# Designing a minibinder against alkylmercury lyase

The target is a Nitrospirota bacterium protein annotated as an alkylmercury lyase, and the sequence used may be one domain of it. The binding site combines a helical stretch near its N-terminus with a strand and nearby loop and helix residues from later in the chain.

Target sequence: MITRRELVRNENLMQQTQIVLLNQLADMIAGLLPALSDNERRVSLKLYRLLAHGSPVAAEQIAQTLNIPLAIVKNILDGWPGVYYNNEGLITGYWGLSISKAGHRFEVDGVELSTWCAWDTLFIPAIIGKTAHVETTCPVTKETISLTVWPDGIRSVAPPDIHVSFVTPDAGKFNEDIINNFCHLVYFFSSKEAASQWASEHEGTFTLTLDEAFELGGRKNEMQYKNILGA

The binder is a helical protein of 84 residues.

Starting binder sequence: NEERRREFEAKLLRLEIIVAQIMRGNAPEYRGTEALDAFLAEMRDLLEDFGEFIDENPDNPKAPEERKRYDILLEVYEALLRAR

Predicted structure:
Amino acid sequence: MITRRELVRNENLMQQTQIVLLNQLADMIAGLLPALSDNERRVSLKLYRLLAHGSPVAAEQIAQTLNIPLAIVKNILDGWPGVYYNNEGLITGYWGLSISKAGHRFEVDGVELSTWCAWDTLFIPAIIGKTAHVETTCPVTKETISLTVWPDGIRSVAPPDIHVSFVTPDAGKFNEDIINNFCHLVYFFSSKEAASQWASEHEGTFTLTLDEAFELGGRKNEMQYKNILGA
Amino acid sequence: NEERRREFEAKLLRLEIIVAQIMRGNAPEYRGTEALDAFLAEMRDLLEDFGEFIDENPDNPKAPEERKRYDILLEVYEALLRAR
Repeated sequence: MITRRELVRNENLMQQTQIVLLNQLADMIAGLLPALSDNERRVSLKLYRLLAHGSPVAAEQIAQTLNIPLAIVKNILDGWPGVYYNNEGLITGYWGLSISKAGHRFEVDGVELSTWCAWDTLFIPAIIGKTAHVETTCPVTKETISLTVWPDGIRSVAPPDIHVSFVTPDAGKFNEDIINNFCHLVYFFSSKEAASQWASEHEGTFTLTLDEAFELGGRKNEMQYKNILGA
Repeated sequence: NEERRREFEAKLLRLEIIVAQIMRGNAPEYRGTEALDAFLAEMRDLLEDFGEFIDENPDNPKAPEERKRYDILLEVYEALLRAR
């Protein structure tokens, strides 16, 4: 028979294990991204914030706004994976955010955007300093999933027990093709049961609750941007 | 040894993911006695090796974090043994 003290200890141990897991996941994911210099962090933040307006972004806009020489900005952008361009050489997507209307619906200040995967919707609002309205579909139940993501929290969650799929990190695969090895396996699920069913069919995946996935995104942002998000 | 640290980090993370799934009841593949016993043996061996690595590298700036990580995983290991 399990005593009250054993139940509390087991709950505390589960919570401690979860904290360690989220820290280690965030550290691994941040470590797979290039370390960002001060200028690279400023360019990264500005790029996200300009894309959030819904128009393609020119490197010239970034250079002028930040007062950084254009050649340096172009060299930074050319060195980054996950930057996508249209036929005119303007940026249309950057690390999970896209101005297209495909993927996960991500609405900011009345502008219709999209994200590459479910997790992007949880960490990008803090980067852009704006609230986002998210709508997508559970791949198992086909139910509509909706939530409002603030820089510091989640509101208006429907249905109430959303879970998020993730891929166990494998640095070799991430370095070769991060989008295919991570992003296209990260979904929202309308319930724990739907997430568990999906994960049982996709080896190398695991699931987190919505709150855990949001916390993971916050930890990744802190490691990636340090303290300049408020600037 | 930088290469050895990277190997521990990868193995520990995989182990922590599996443990979290087991503790949530999301790992049916570990409900069988044989599969759980094999996992616990792997976990024990890794923790022994990691503990030695920590002790051999007292000047590592991450040693306090590593010891906390070790202590939590050891307590989980013992809890899973009791529940087996």

All structures here are predicted, and each effect comes from comparing computed interfaces, not from measurement. Every trial edits the template, the best design up to that point, and is compared with it.

## Helix 1 and the loop after it

Trial 1 makes four edits in binder helix 1: L to R at position 13, E to D at 16, Q to L at 21 and M to I at 23. On the target, the leucine rests against Q24, L25 and M28, the glutamate grazes V20, L21 and Q24, the glutamine hydrogen-bonds to the T207 backbone, and the methionine covers L13, M14 and T17. The variant ranks lower and cannot be placed reliably. Putting a charge on a greasy patch and losing a hydrogen bond are both plausible costs.

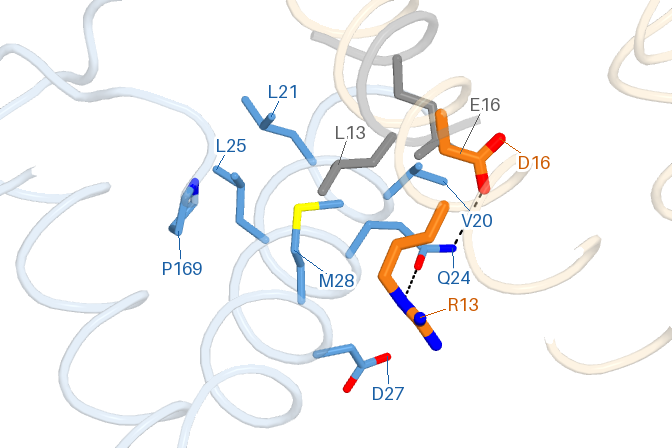
L to R at position 13 and E to D at 16 near target L21, Q24, L25 and M28, with old side chains gray, new ones orange and target residues blue. These views use one predicted model apiece and draw its polar contacts as dashes; the discussion ignores those that don't recur across predictions.

Trial 2 changes Q to Y at position 21, R to T at 24, N to W at 26 and R to D at 82. Binder Q21 and R24 both hydrogen-bond to the target's T207 backbone, and R24 also bonds to target Q18 and K192 and forms a salt bridge with E212. Binder N26 lies against target K192, and binder R82 sits near the like charge of target R9. The set is predicted to destabilize the complex greatly, and no dependable pose emerges. Dismantling the polar network probably outweighs any relief of repulsion.

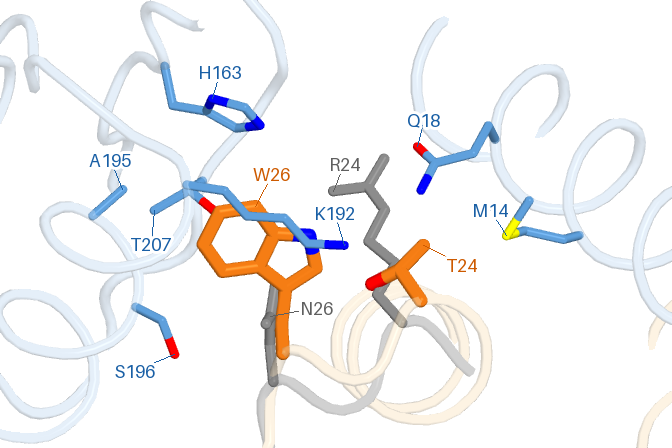
N to W at position 26 and R to T at 24, with target Q18, K192, S196 and T207.

Trial 3 changes R to N at position 24 and N to R at 26, exchanging the arginine that bridges to target E212 with the asparagine beside target K192. The design ranks higher and becomes the template. Binder N24 makes only light contact, while R26 takes over the E212 salt bridge and the T207 backbone bond, leans on target K192 and adds a backbone hydrogen bond with target S196. Binder Q21 gains a further bond to target T207. The arginine seems to serve this polar patch better from the loop.

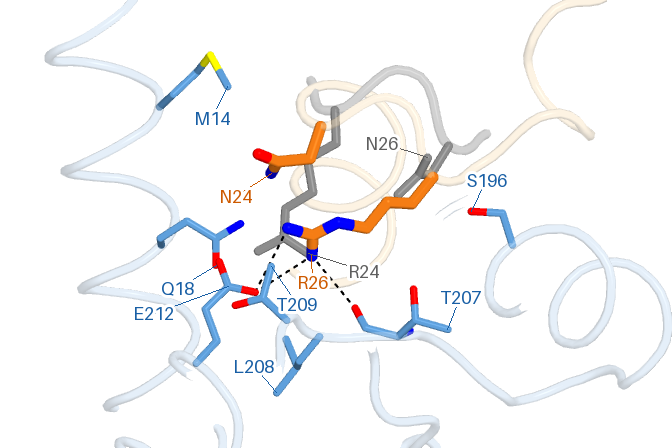
N to R at position 26 and R to N at 24, with target Q18, S196, T207 and E212.

## Helix 3 and the middle of helix 1

Trial 4 combines E to G at position 16, R to I at 69, E to D at 75 and A to K at 79. Binder R69 hydrogen-bonds to target Q24, which E16 brushes. Binder E75 rests on target L13, and A79 just reaches it. These edits are predicted to be very harmful, leaving the pose uncertain. Glycine may weaken helix 1, and isoleucine cannot replace the arginine's hydrogen bond.

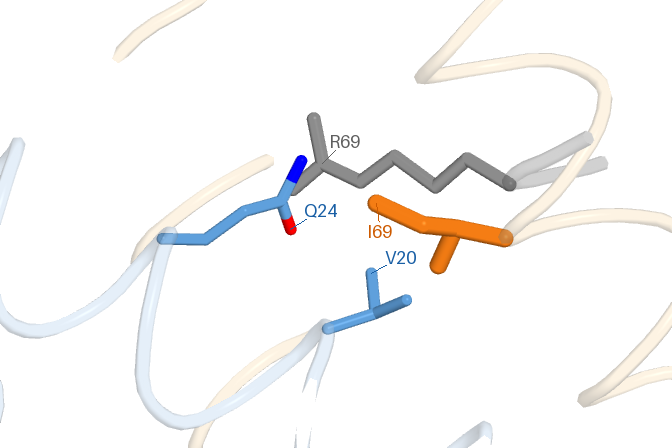
R to I at position 69, with target V20 and Q24.

Trial 5 is a single edit, I to F at position 17, where the isoleucine fits against target T168 and F206. The design ranks far lower, with no trustworthy placement. Both residues are hydrophobic, so shape is the likely problem.

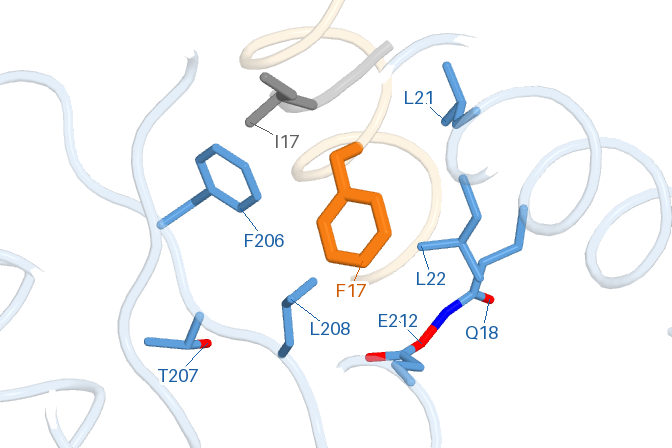
I to F at position 17, with target L21, L22 and F206.

Trial 6 changes A to L at position 20, where the alanine only skims target Q18 and L21. The edit is predicted to destabilize the complex, although the leucine makes fuller contact with both. The contacts alone do not explain this, but leucine may cover the polar Q18 without offering it a partner.

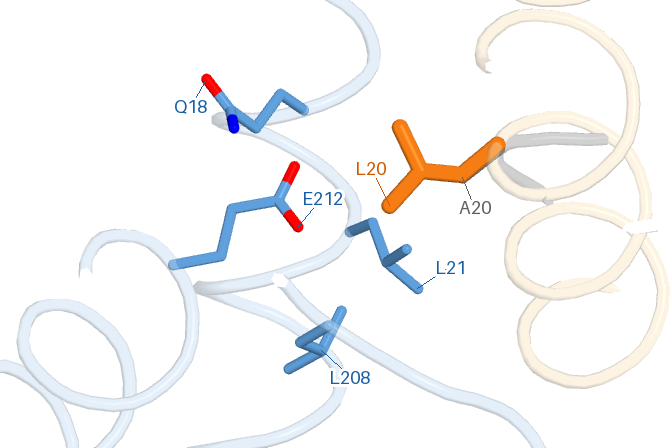
A to L at position 20, with target Q18, L21 and E212.

Trial 7 changes I to L at position 17, V to G at 19, A to V at 20 and E to Q at 75. The old residues contact, in order, target T168 and F206, T17 lightly, Q18 and L21 lightly, and L13. The variant ranks much lower. The binder shifts, with its L17 on target L21 and F206 and its V20 on target M14. New contacts form around target M28 and T168, but binder Q21 and R26 each lose a hydrogen bond to target T207, which probably matters more.

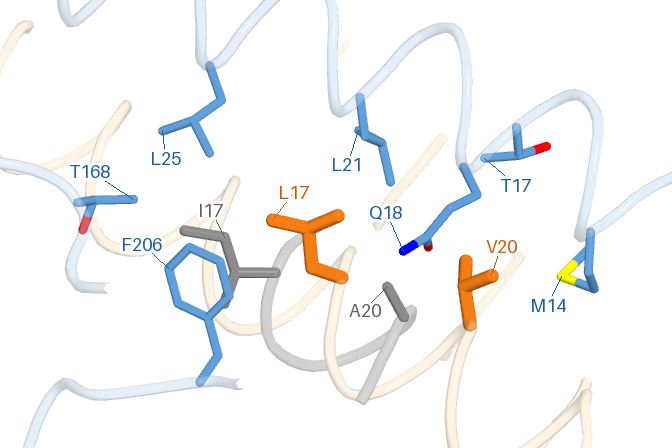
I to L at position 17 and A to V at 20, with target M14, L21, T168 and F206.

Trial 8 changes L to M at position 13, E to Q at 16, G to D at 25 and V to H at 76. Binder L13 sits on target Q24, L25, M28 and P169, and binder V76 on target L13. The glutamate lightly meets target V20, L21 and Q24, and the glycine K192 and S196. The combination is predicted to be harmful. Binder M13 keeps most of the leucine's partners and Q16 settles on target L21, but D25 and H76 make no lasting contact. The pose moves, and binder Q21 loses contacts with target F206 and T207, a loss that new bonds to target T168 and T205 apparently do not repay.

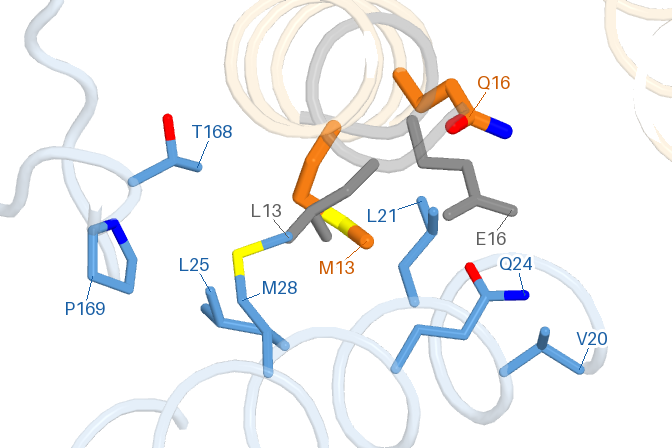
L to M at position 13 and E to Q at 16, with target L21, Q24, L25 and M28.

Trial 9 changes L to Y at position 13, I to W at 17, R to V at 26 and E to M at 75. The old residues hold, respectively, the target's L25 and M28 patch, T168 and F206, the polar group around T207 and E212, and L13. The result ranks far below the template and has no reliable pose. Valine cannot make the salt bridge, and the two large rings may crowd helix 1.

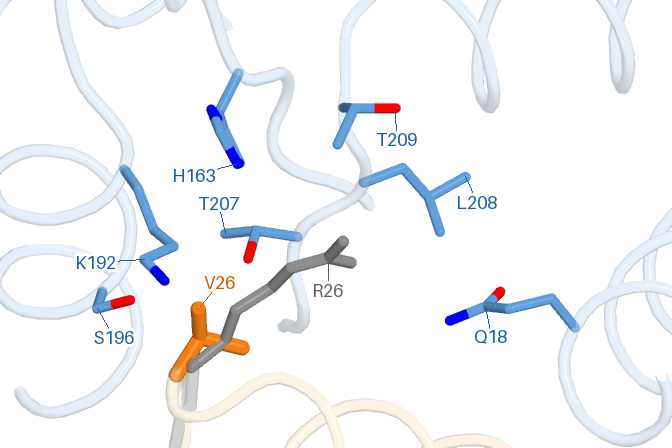
R to V at position 26, laid onto the template's pose, with target K192, S196 and T207.

Trial 10 changes only I to M at position 17, against target T168 and F206. This is predicted to destabilize the complex strongly, and the placement becomes uncertain. Since flexible methionine fares poorly here just as phenylalanine does, the site probably prefers isoleucine's compact, branched shape.

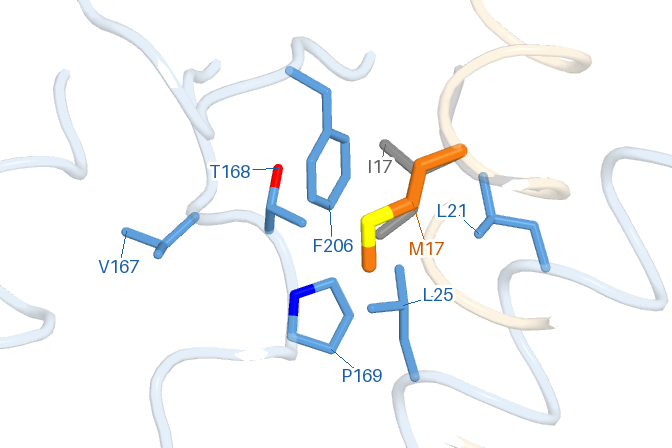
I to M at position 17, with target L21, L25, T168 and F206.

## The edges of the interface

Trial 11 changes A to Q at position 10, which has no consistent target contact. The edit is predicted to be harmless, ranking about level, and is not carried forward. The glutamine hydrogen-bonds to the backbone of target P169, but an exposed bond may gain little over bonding to water.

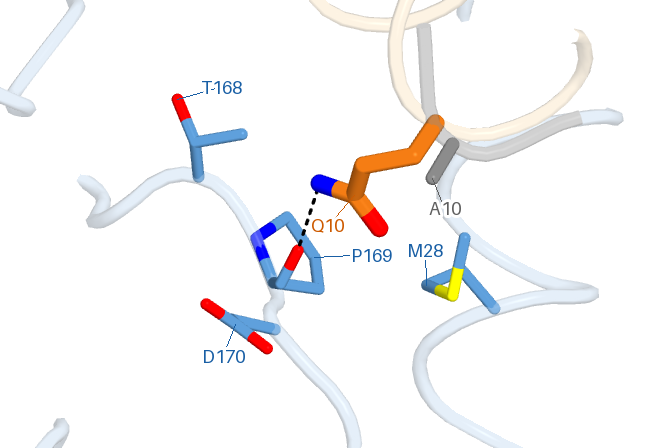
A to Q at position 10, with target M28, T168 and P169.

Trial 12 pairs M to F at position 23 with R to L at 69. The methionine lies on target L13 and M14, and the arginine hydrogen-bonds to target Q24. The pair ranks far lower and yields no credible pose. The rigid ring may fit badly, the lost bond may matter, or both.

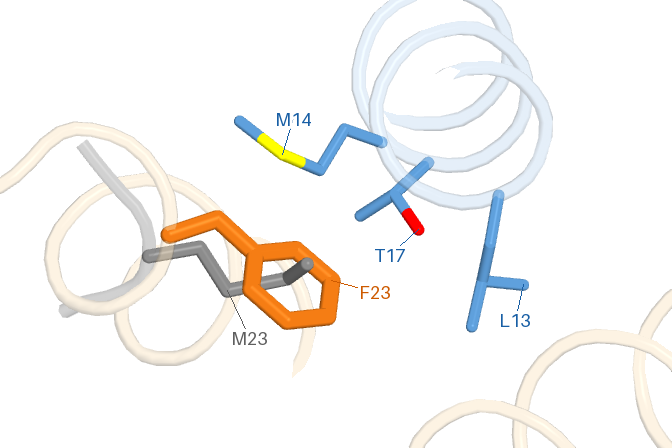
M to F at position 23, with target L13, M14 and T17.

Trial 13 changes L to F at position 13, E to M at 29, R to L at 69 and I to V at 72. The leucine occupies the target's L25 and M28 patch, and the arginine bonds to target Q24. The glutamate grazes target S200, and the isoleucine the helix from target L13 to V20. The set is predicted to be harmful. Binder F13 keeps the patch but loses target P169, M29 meets target S200, V72 stays marginal, and L69 drops out of contact. Binder E16 picks up a bond to target Q24, perhaps an incomplete substitute for the arginine's.

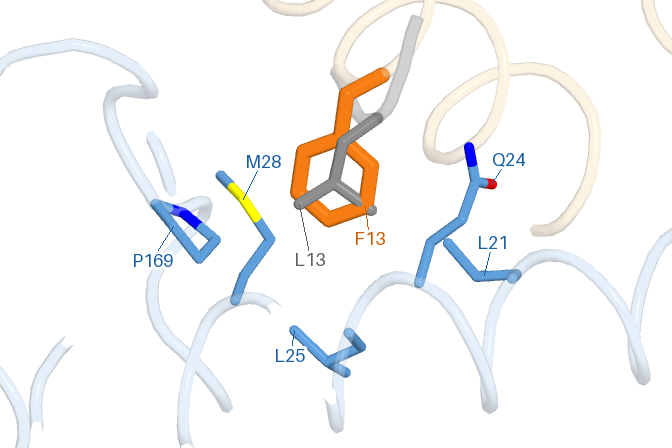
L to F at position 13, with target Q24, L25, M28 and P169.

## Position 20 and the surrounding contacts

Trial 14 changes A to Y at position 20, where the alanine is in slight contact with target Q18 and L21. The edit is predicted to stabilize the complex greatly, and this design becomes the template. The tyrosine lies against target T17, Q18, L21 and E212 and hydrogen-bonds to Q18 and E212. Unlike leucine, it both fills the space and satisfies the polar groups there, which likely explains the difference.

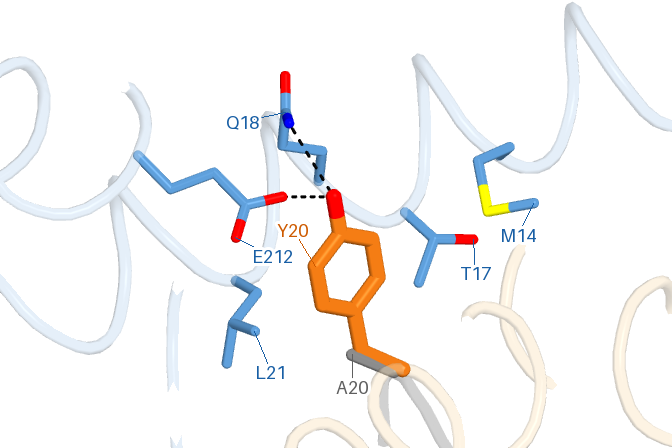
A to Y at position 20, with target T17, Q18, L21 and E212.

Trial 15 changes Y to Q at position 20, M to Q at 23, E to N at 65 and E to W at 75. The tyrosine bonds to target Q18 and E212, and the methionine covers target L13, M14 and T17. Binder E65 brushes target Q24, while E75 touches target L13 and forms a salt bridge with target R9. The variant ranks much lower. Binder Q20 keeps the hydrogen bonds but covers less surface, Q23 bonds to target T17 but leaves L13, N65 stays peripheral, and W75 gives up the salt bridge. Hydrogen bonds at position 20 may not suffice without the ring, though the other edits could account for the drop.

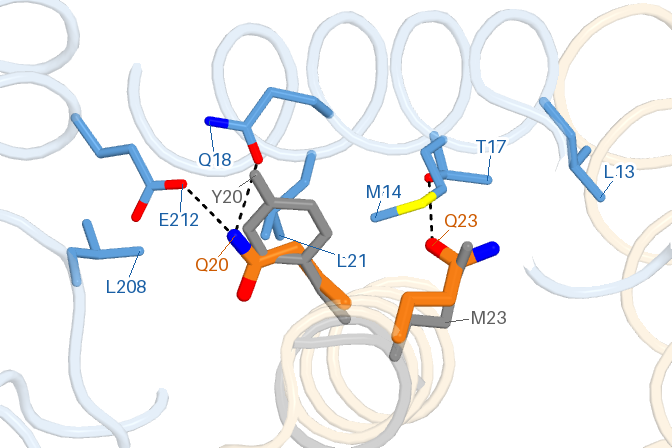
Y to Q at position 20 and M to Q at 23, with target M14, T17, Q18 and E212.

Trial 16 changes L to F at position 12, E to Q at 29, E to R at 52 and K to Y at 68. Only binder E29 regularly touches the target, lightly, at S200. The edits are predicted to be helpful, and all four enter the template. Binder Q29 rests on target S200 and Y68 on target V20, while F12 and R52 remain out of contact. Binder P28 gains target S196 and S200, and R69 gains target V20, though binder L13 loses target Q24. A broader rim is the likely benefit, but no single edit can be credited.

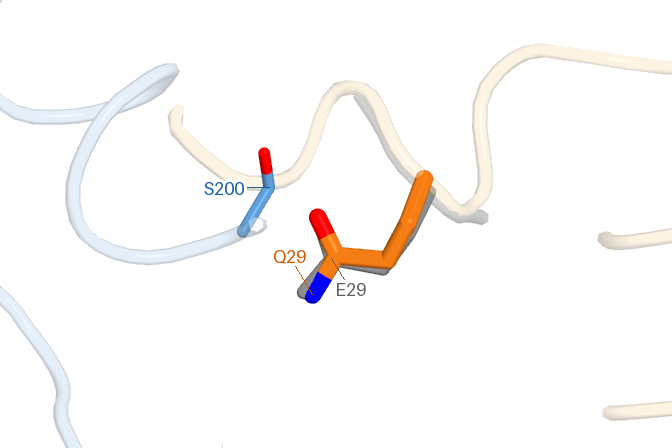
E to Q at position 29, with target S200.

Trial 17 changes Y to D at position 20, Q to S at 29, Y to F at 68 and V to F at 76. The old residues engage, in order, the target's Q18 and E212 region, S200, V20 and L13. The set is predicted to be very harmful. Binder D20 makes only faint contact, F68 leaves the interface, and S29 and F76 move to target S196 and M14. In the shifted pose, binder Q21 loses contacts with target F206 and T207. A short aspartate cannot fill the tyrosine's space and may be repelled by target E212.

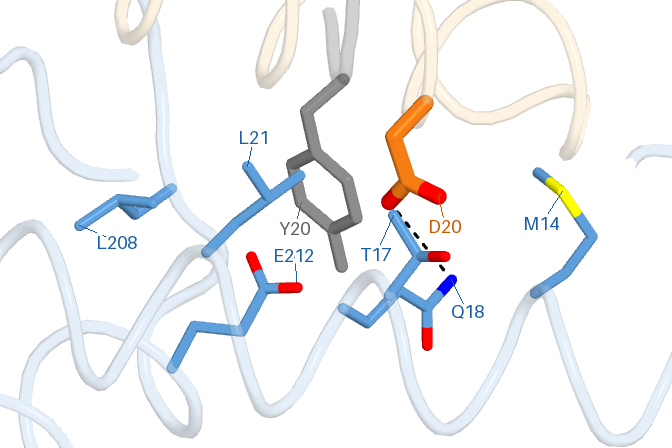
Y to D at position 20, with target Q18, L21 and E212.

## The complete interface

The best design is that of trial 16, which also carries the edits of trials 3 and 14. It ranks far higher than the start, and its interface is predicted with confidence.

Final binder sequence: NEERRREFEAKFLRLEIIVYQIMNGRAPQYRGTEALDAFLAEMRDLLEDFGRFIDENPDNPKAPEERYRYDILLEVYEALLRAR

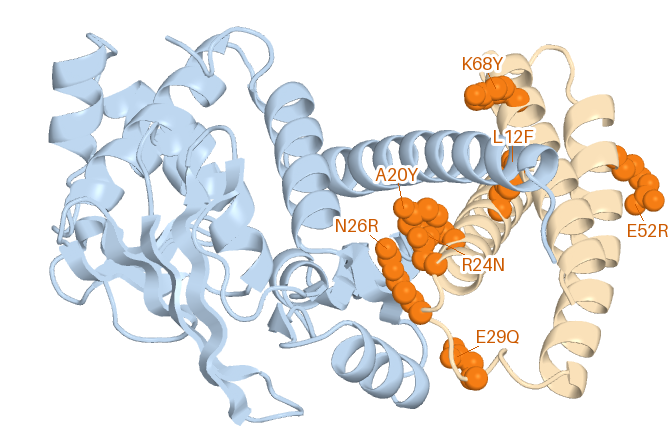
The whole final complex, with the target pale blue, the binder pale orange and side chains that differ from the start as orange spheres.

The predictions favor an interface carried by helix 1 and the following loop. The clearest preferences, from single edits, are isoleucine at binder position 17, against target T168 and F206, and tyrosine at 20, combining a broad ring with hydrogen bonds to target Q18 and E212. Combined edits suggest keeping glutamine at 21 and arginine at 26 to bond with target T207, with the arginine also pairing with E212.

Around this core, the favored design puts binder L13 on target L25 and M28, and binder M23 on target L13, M14 and T17. Binder Y68 and R69 cover target V20, R69 bonds to target Q24, and binder P28 and Q29 meet target S200. The predictions argue against phenylalanine or methionine at 17 and leucine at 20, and, less directly, against acid at 20, removal of R69, and shifts that loosen the hold on the target's F206 and T207 strand.